Mutating an antibody Fv against an Actinomycetes phosphopantetheine-binding protein

The target, a phosphopantetheine-binding protein from Actinomycetes, or possibly one domain of it: MTNGAVQGVSAIPGERELRLLLAAPLELAEPAELDADANLVLLGLSSLEIMRMVGRWNKAGIPADFEALIEVPTLRAWVTYFAGLETSR

The starting Fv: VH: QVQLVQSGAEVKKPGSSVKVSCKASGGTFDNYYVSWVRQAPGQGLEYLGYILFELSFPNYNEKFKGRVTITADKSTSTAYMELSSLRSEDTAVYYCARPGSRSDSSGYGQWVWGQGTMVTVSS VL: DVVMTQSPLSLPVTLGQPASISCRSSQSHLDDNLPLRLNWFQQRPGQSPRRLIYKASNRVSGVPDRFSGSGSGTDFTLKISRVEAEDVGVYYCMQRLDNTSTFGQGTKLEIK

Folding the sequences together gives this model.
Amino acid sequence: MTNGAVQGVSAIPGERELRLLLAAPLELAEPAELDADANLVLLGLSSLEIMRMVGRWNKAGIPADFEALIEVPTLRAWVTYFAGLETSR
Amino acid sequence: QVQLVQSGAEVKKPGSSVKVSCKASGGTFDNYYVSWVRQAPGQGLEYLGYILFELSFPNYNEKFKGRVTITADKSTSTAYMELSSLRSEDTAVYYCARPGSRSDSSGYGQWVWGQGTMVTVSS
Amino acid sequence: DVVMTQSPLSLPVTLGQPASISCRSSQSHLDDNLPLRLNWFQQRPGQSPRRLIYKASNRVSGVPDRFSGSGSGTDFTLKISRVEAEDVGVYYCMQRLDNTSTFGQGTKLEIK
């Protein structure tokens, strides 16, 4: 009975996946060099883009919360946030 | 030095679909987003959308949502753009583009562009 | 539904004279960081587009310093201090928002 993970839940994004997801919105040529403590909104990430990411995560079964992500909009905070989602099941 | 090699020109009838391929040669798409842009004859640039290649996560221009599908094939390092329900207004050169590898300290650089694929939609 | 409106659409210029191209975004209230999303591209005849300016005012490495960008809010300007023969082409502003990116209509720069 492993089919449920494919249909209802995707893997929780880790740091590498989050860096890749930020590449296009922030126009990063080198996502690996993004400063984990930089304020993503000050770098140019809009609240609409964050809402779009949240919508895609929720549609994929990852219960991301927009207000939690915007509260501390850094890669480091997001990595910690998503790691906490995995353990709180 | 990466090159983006696109599939050849196509002539299509209204109502049909076209699928254009874009293959990375001498490099990879793995850590990059791939953009699709078109240019109708004598007209400006129009952005269709992009895909986060390794994640297979597309994002589309609202104007084309529902008609455009952007996909990635990691095994062949090839991105695809499919446009359905073709109209004569879809006649254009279709380009793929990827961010270039940085050669200096700037966070921004030039995109590497494919050679373009002419799609002609006519009865 | 962002619309990027450029003016003028056709710009004949005498060699050595300045040129100025305006771009206006229809996006007015959603994000104080609109300049951070504004790019200028140049497409020379028969060539792929190249980026000149990012974040409204920063030159991409290798772009001559006669090109400068400015602007705030929804209004942006690309300036060429002294037009050279190789500057012939079409110039596009592009703003990255929500669904991806939106190009302006383009401004065709020609030498008189």

The site comprised a hydrophobic helical patch (Leu20, Leu21, Ala23, Ala24, Pro25) with Arg16 and Arg56 nearby, an acidic loop from Glu27 to Glu30, and a stretch around Gly44, Ser46 and Glu49. CDR-H1 and CDR-H2 covered the patch, CDR-H3 met the acidic loop, CDR-L1 lay along the Gly44 stretch, and CDR-L3 reached Pro25. Binder residues carry VH or VL, and unprefixed residues are the target's. Numbering is sequential along each chain. All structures and binding outcomes were computed, and none was measured.

1. The first mutant combined VH Glu54Tyr, VH Arg102Lys and VH Tyr108Phe and was predicted to be harmless but no better, so the starting Fv remained the working design. VH Tyr54 replaced a salt bridge to Arg16 with packing, while VH Lys102 preserved the bridge to Glu33. VH Phe108, lacking a hydroxyl, lost the hydrogen bond to the Leu26 backbone and lay against Ala29 and Glu30. VL Arg96 gained a salt bridge to Glu27, so gains may have offset losses.

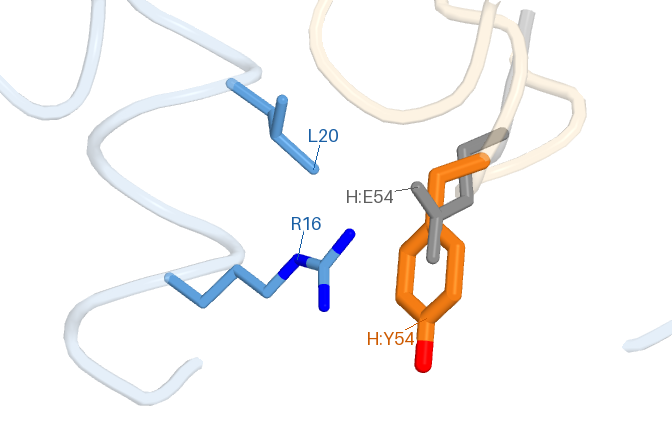
VH Glu54Tyr beside Arg16 and Leu20, with the old side chain gray, the new one orange and the target's residues blue. In every panel, a dashed line is a polar contact in that particular model; the text follows the consensus of the predictions, so the two can differ.

2. Pairing VH Tyr32Asn with VL Leu36Asn left predicted stability about the same, and neither was kept. VH position 32 only grazed the acidic loop with either side chain. VL Asn36 gave up most of the leucine's contact with Gly44, apparently at little cost.

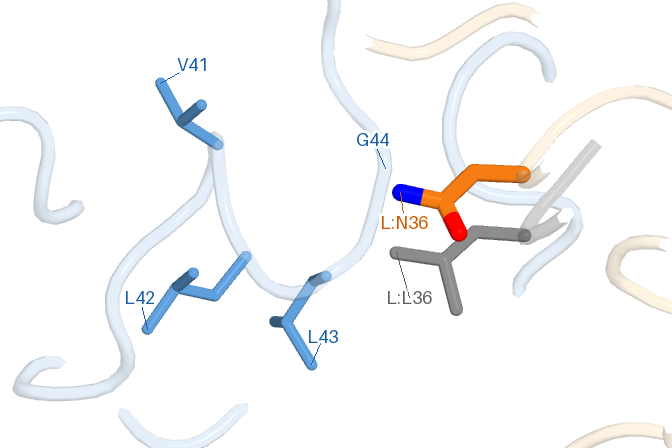
VL Leu36Asn with Val41, Leu42, Leu43 and Gly44.

3. VH Tyr50Ser, VH Glu54Val and VL Arg37Thr were together disfavored by the calculation. No reliable pose emerged, leaving the new contacts unknown. Previously, VH Tyr50 had covered Ala24, VH Glu54 had paired with Arg16, and VL Arg37 had engaged Glu49 and the Gly44 backbone. Shorter, uncharged side chains probably could not do these jobs, though no single mutation could be blamed.

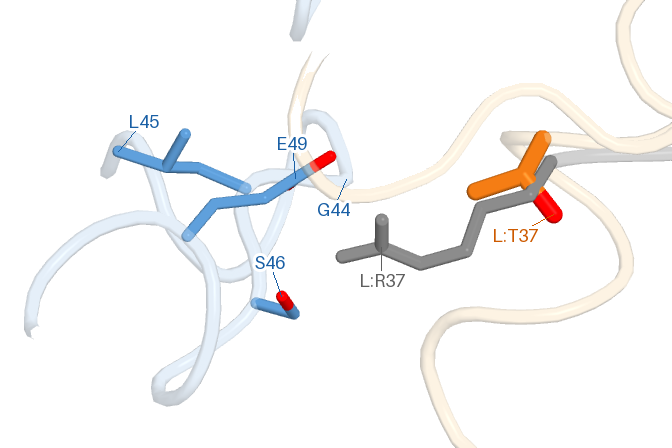
VL Arg37Thr superposed on the earlier pose, near Gly44, Ser46 and Glu49.

4. On its own, VH Tyr108Lys was predicted to destabilize the complex. The tyrosine had rested on Glu27 and hydrogen-bonded to the Leu26 backbone, whereas the mutant could not be placed with confidence. Lysine might seem a natural partner for an acidic loop, but the earlier tolerance of phenylalanine suggested that a ring mattered more here than charge.

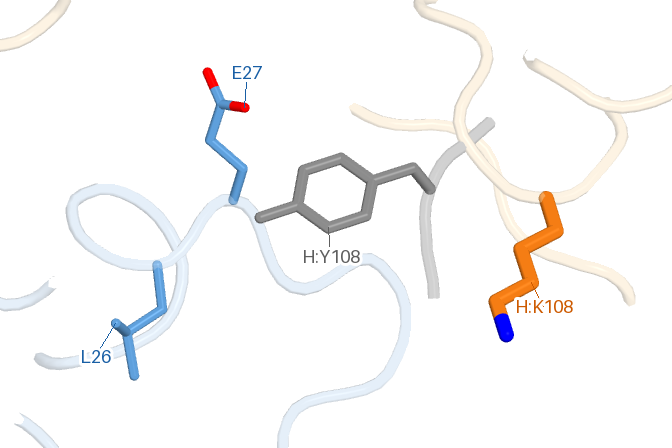
VH Tyr108Lys on the earlier pose, beside Leu26 and Glu27.

5. The single mutation VH Arg102Pro was predicted to be harmful. The arginine had lain against Glu30 and paired with Glu33, and without it the binding geometry became uncertain. Unlike lysine, proline removed the positive charge and constrained the backbone, and either effect could have been responsible.

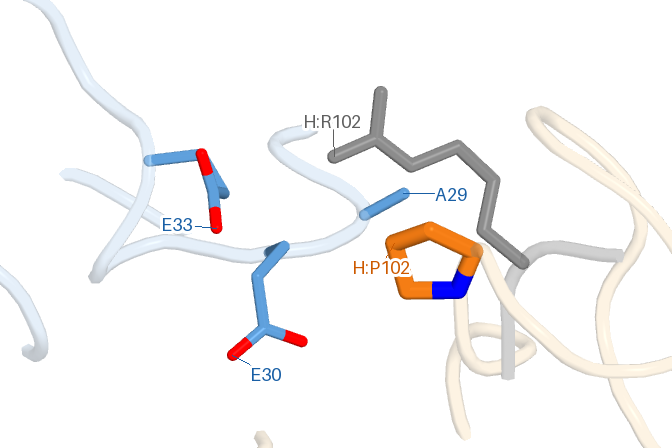
VH Arg102Pro with Ala29, Glu30 and Glu33.

6. A mutant carrying VH Phe57Ile, VH Arg102Pro and VL Arg37Tyr was disfavored and gave no dependable model of the complex. VH Phe57 had contacted Leu21 and Arg56, and VL Arg37 had made a salt bridge to Glu49 that tyrosine could not reproduce. Since the proline was already unfavorable alone, the result said little about its companions.

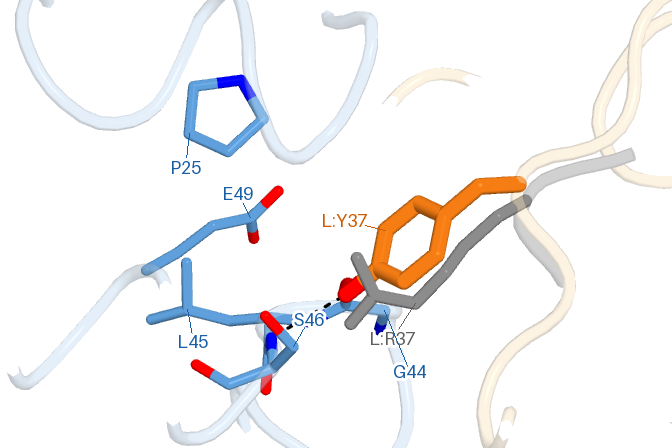
VL Arg37Tyr among Pro25, Gly44, Ser46 and Glu49.

7. VH Gly109Arg was predicted to stabilize the complex, and this mutant became the working design. Neither residue held a steady target contact, but the neighbors changed. VH Ser101 settled against Glu30, and VH Arg102 added a salt bridge and a backbone hydrogen bond to that glutamate, while VH Tyr108 left Glu27. The effect looked indirect, perhaps from a less flexible CDR-H3 or extra positive charge near the acidic loop.

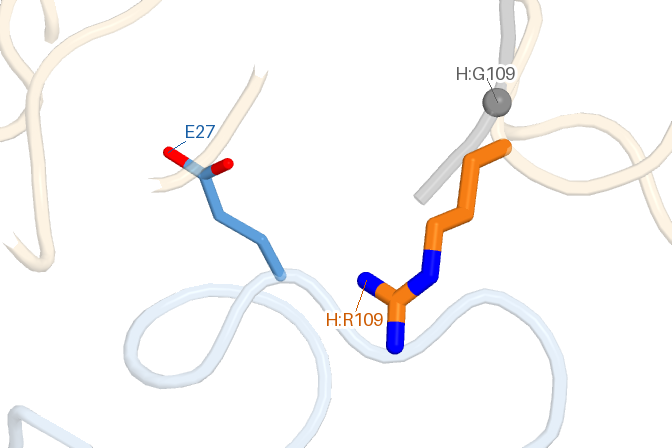
VH Gly109Arg shown with Glu27.

8. Adding VH Arg102Pro, VL Asn99Ser and VL Ser101Arg to the new working design was predicted to be harmful. The proline only brushed Glu30, forfeiting the hydrogen bond and the salt bridges to Glu30 and Glu33, and VH Ser101 and VH Tyr108 also came off Glu30. VL Ser99 stayed peripheral. New hydrogen bonds, including one from VL Arg101 to the Ala24 backbone, apparently did not compensate.

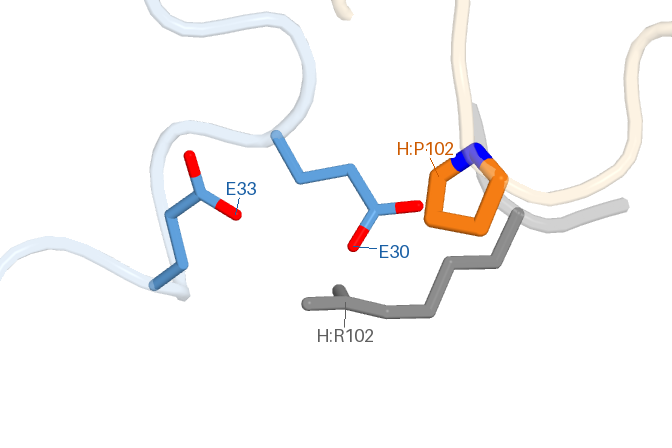
VH Arg102Pro beside Glu30 and Glu33.

9. Together, VH Leu55Arg, VH Phe57Tyr and VH Pro99Phe were strongly disfavored by the calculation. VH Leu55 and VH Phe57 had shared the surface around Leu21, and VH Pro99 had sat against Ala29. A charge on the hydrophobic patch or a bulky ring in CDR-H3 could each have disturbed the fit, but there was no trustworthy pose to check.

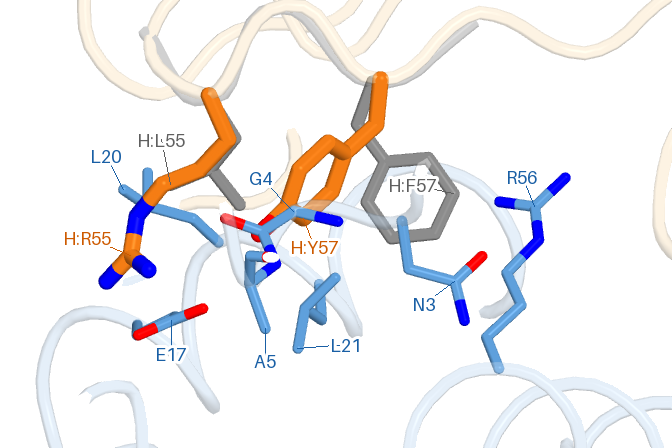
VH Leu55Arg and VH Phe57Tyr overlaid on the earlier pose, with Glu17, Leu20, Leu21 and Arg56.

10. VH Tyr108Pro alone was predicted to destabilize the complex severely. In the working design the ring lay over Ala29 and Glu30, while the mutant found no well-defined placement. Proline removed the aromatic surface, as lysine had, and may also have distorted the loop.

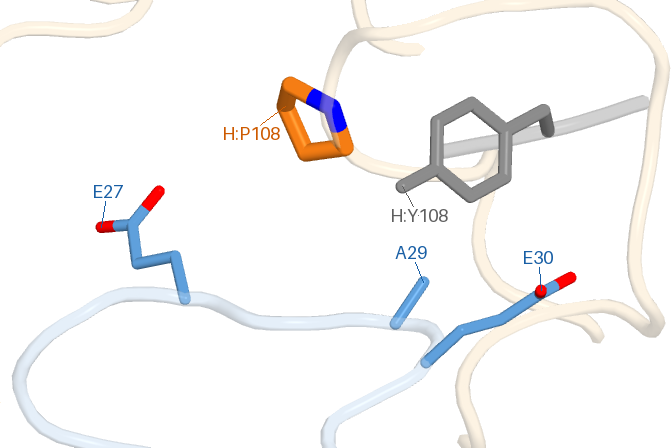
VH Tyr108Pro on the earlier pose, near Glu27, Ala29 and Glu30.

11. The combination of VH Ser101Tyr, VH Tyr108Ser and VL Leu36Tyr was predicted to be very harmful. Its contacts could not be assigned. Losing the ring at VH position 108 was again a plausible cause, although the new tyrosines might also have been too large where VH Ser101 had met Glu30 and VL Leu36 had met Gly44.

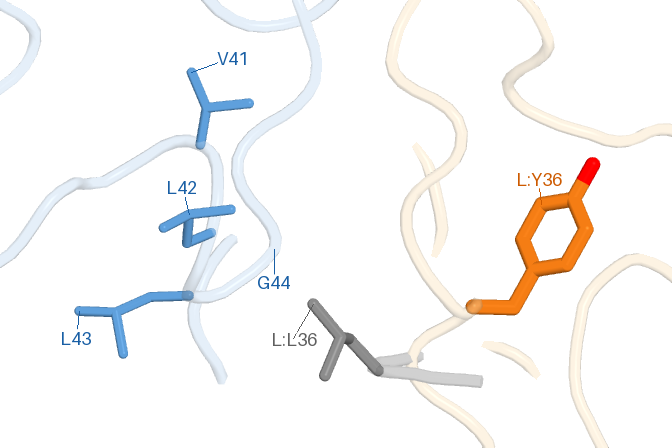
VL Leu36Tyr superposed on the earlier pose, alongside Val41 through Gly44.

12. With VH Tyr108Pro, VL Asn33Tyr and VL Arg37Tyr, the complex was heavily disfavored and its arrangement uncertain. VL Asn33 had only skimmed Val41 and Leu45, whereas VL Arg37 had hydrogen-bonded to the Gly44 backbone. The proline alone could account for the outcome, so the tyrosines could not be judged.

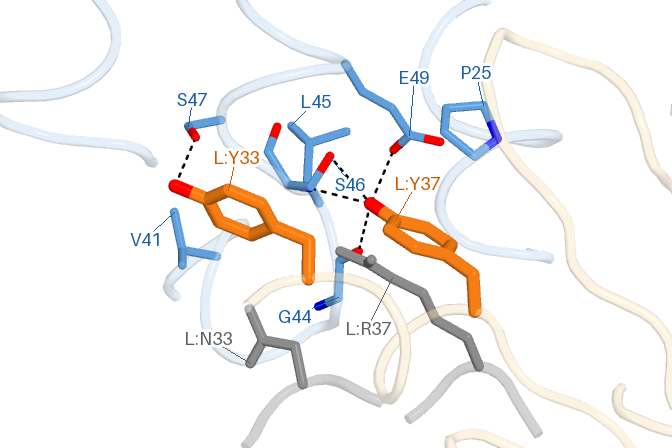
VL Arg37Tyr and VL Asn33Tyr with Val41, Gly44, Leu45, Ser46 and Glu49.

13. VH Leu52Val, VH Gly100Leu and VL Asp32Ser were strongly favored by the calculation, and all three entered the working design. VH Val52 touched both Leu20 and Leu21, where the leucine had by then reached only Leu21. VH Leu100 merely grazed Ala29, as glycine had, VL position 32 still had no steady contact, and VH Asn59 lost a hydrogen bond to Arg56. These contacts did not explain so large a gain. A snugger hydrophobic fit, a stiffer CDR-H3 and less negative charge were all possible contributors.

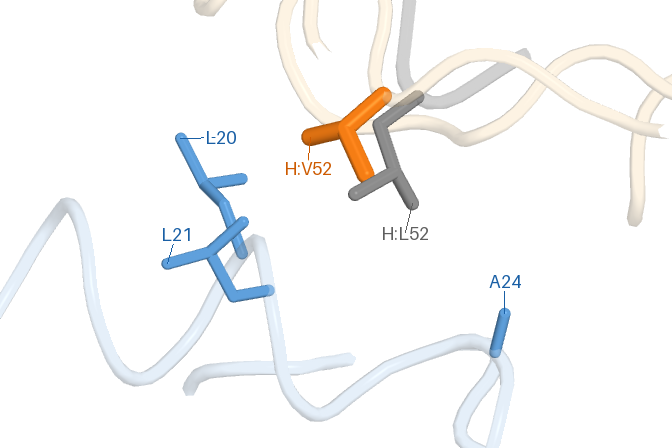
VH Leu52Val with Leu20, Leu21 and Ala24.

14. The pair VH Phe57Ile and VL Asn99Ser was predicted to be helpful and was carried forward. Isoleucine kept the contacts with Leu21 and Arg56, suggesting that an aliphatic side chain sufficed, while VL Ser99 only brushed Glu49 and Arg52. VH Asn59 regained its hydrogen bond to Arg56, and VL Leu36 reached Leu42, though neither mutation could be credited alone. VH Tyr108 lost its packing against Ala29 and Glu30, hinting that its ring served partly to support CDR-H3 itself.

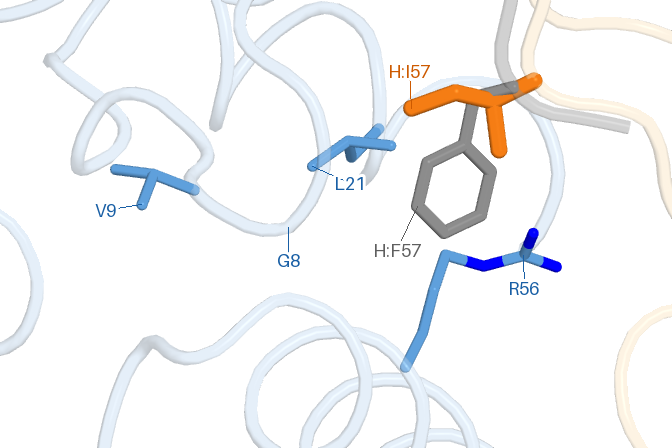
VH Phe57Ile with Gly8, Val9, Leu21 and Arg56.

15. Introducing VH Ser101Pro, VL Arg37Phe and VL Ser101Arg was predicted to destabilize the complex, and the working design stood. VH Pro101 still met Glu30, VL Phe37 rested on Gly44, and VL Arg101 gained bonds to Glu27 and the Ala24 backbone. However, the salt bridges from VL Arg96 to Glu49 and from VL Asp98 to Arg52 disappeared, as did the contact between VL Leu36 and Leu42. Those losses may have outweighed the additions.

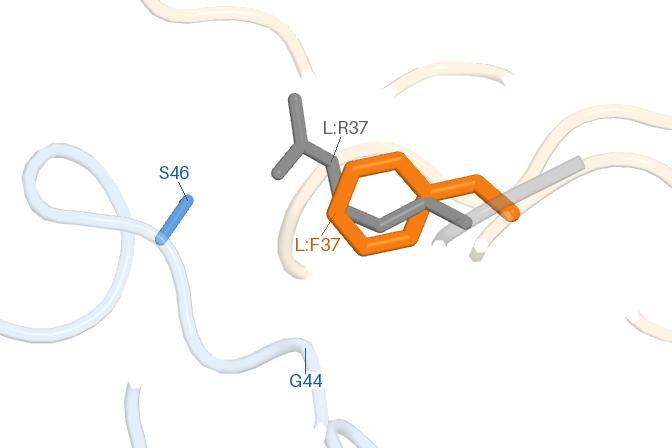
VL Arg37Phe beside Gly44 and Ser46.

The best design was mutant 14, predicted to form a far more stable complex than the starting Fv. It carried VH Leu52Val, VH Phe57Ile, VH Gly100Leu, VH Gly109Arg, VL Asp32Ser and VL Asn99Ser.

Its sequence: VH: QVQLVQSGAEVKKPGSSVKVSCKASGGTFDNYYVSWVRQAPGQGLEYLGYIVFELSIPNYNEKFKGRVTITADKSTSTAYMELSSLRSEDTAVYYCARPLSRSDSSGYRQWVWGQGTMVTVSS VL: DVVMTQSPLSLPVTLGQPASISCRSSQSHLDSNLPLRLNWFQQRPGQSPRRLIYKASNRVSGVPDRFSGSGSGTDFTLKISRVEAEDVGVYYCMQRLDSTSTFGQGTKLEIK

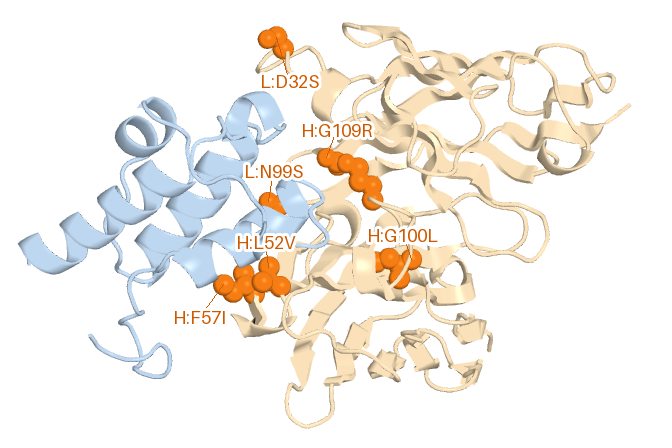
The whole final complex, with the target pale blue, the binder pale orange and side chains that differ from the start as orange spheres.

For this target, the predictions favored aliphatic side chains at VH 52, 55 and 57 over Leu20 and Leu21, with VH Tyr33 and VH Tyr50 retained against Ala24. Polar partners surrounded that core: VH Asn31 and VH Glu54 for Arg16, and VH Asn59 and the VH Pro58 backbone for Arg56. VL Arg51 and VL Arg96 paired with Glu27, the latter also with Glu49, and VL Asp98 paired with Arg52, although these three positions were never mutated.

In CDR-H3, the calculation preferred a positive residue at VH 102, an aromatic one at VH 108 and arginine over glycine at VH 109, even though none was a principal contact in the final model. The clearest things to avoid were proline at VH 102 and proline or lysine at VH 108. Replacing VL Arg37, or putting arginine at VH 55 or VL 101, appeared only in disfavored combinations, making these weaker warnings.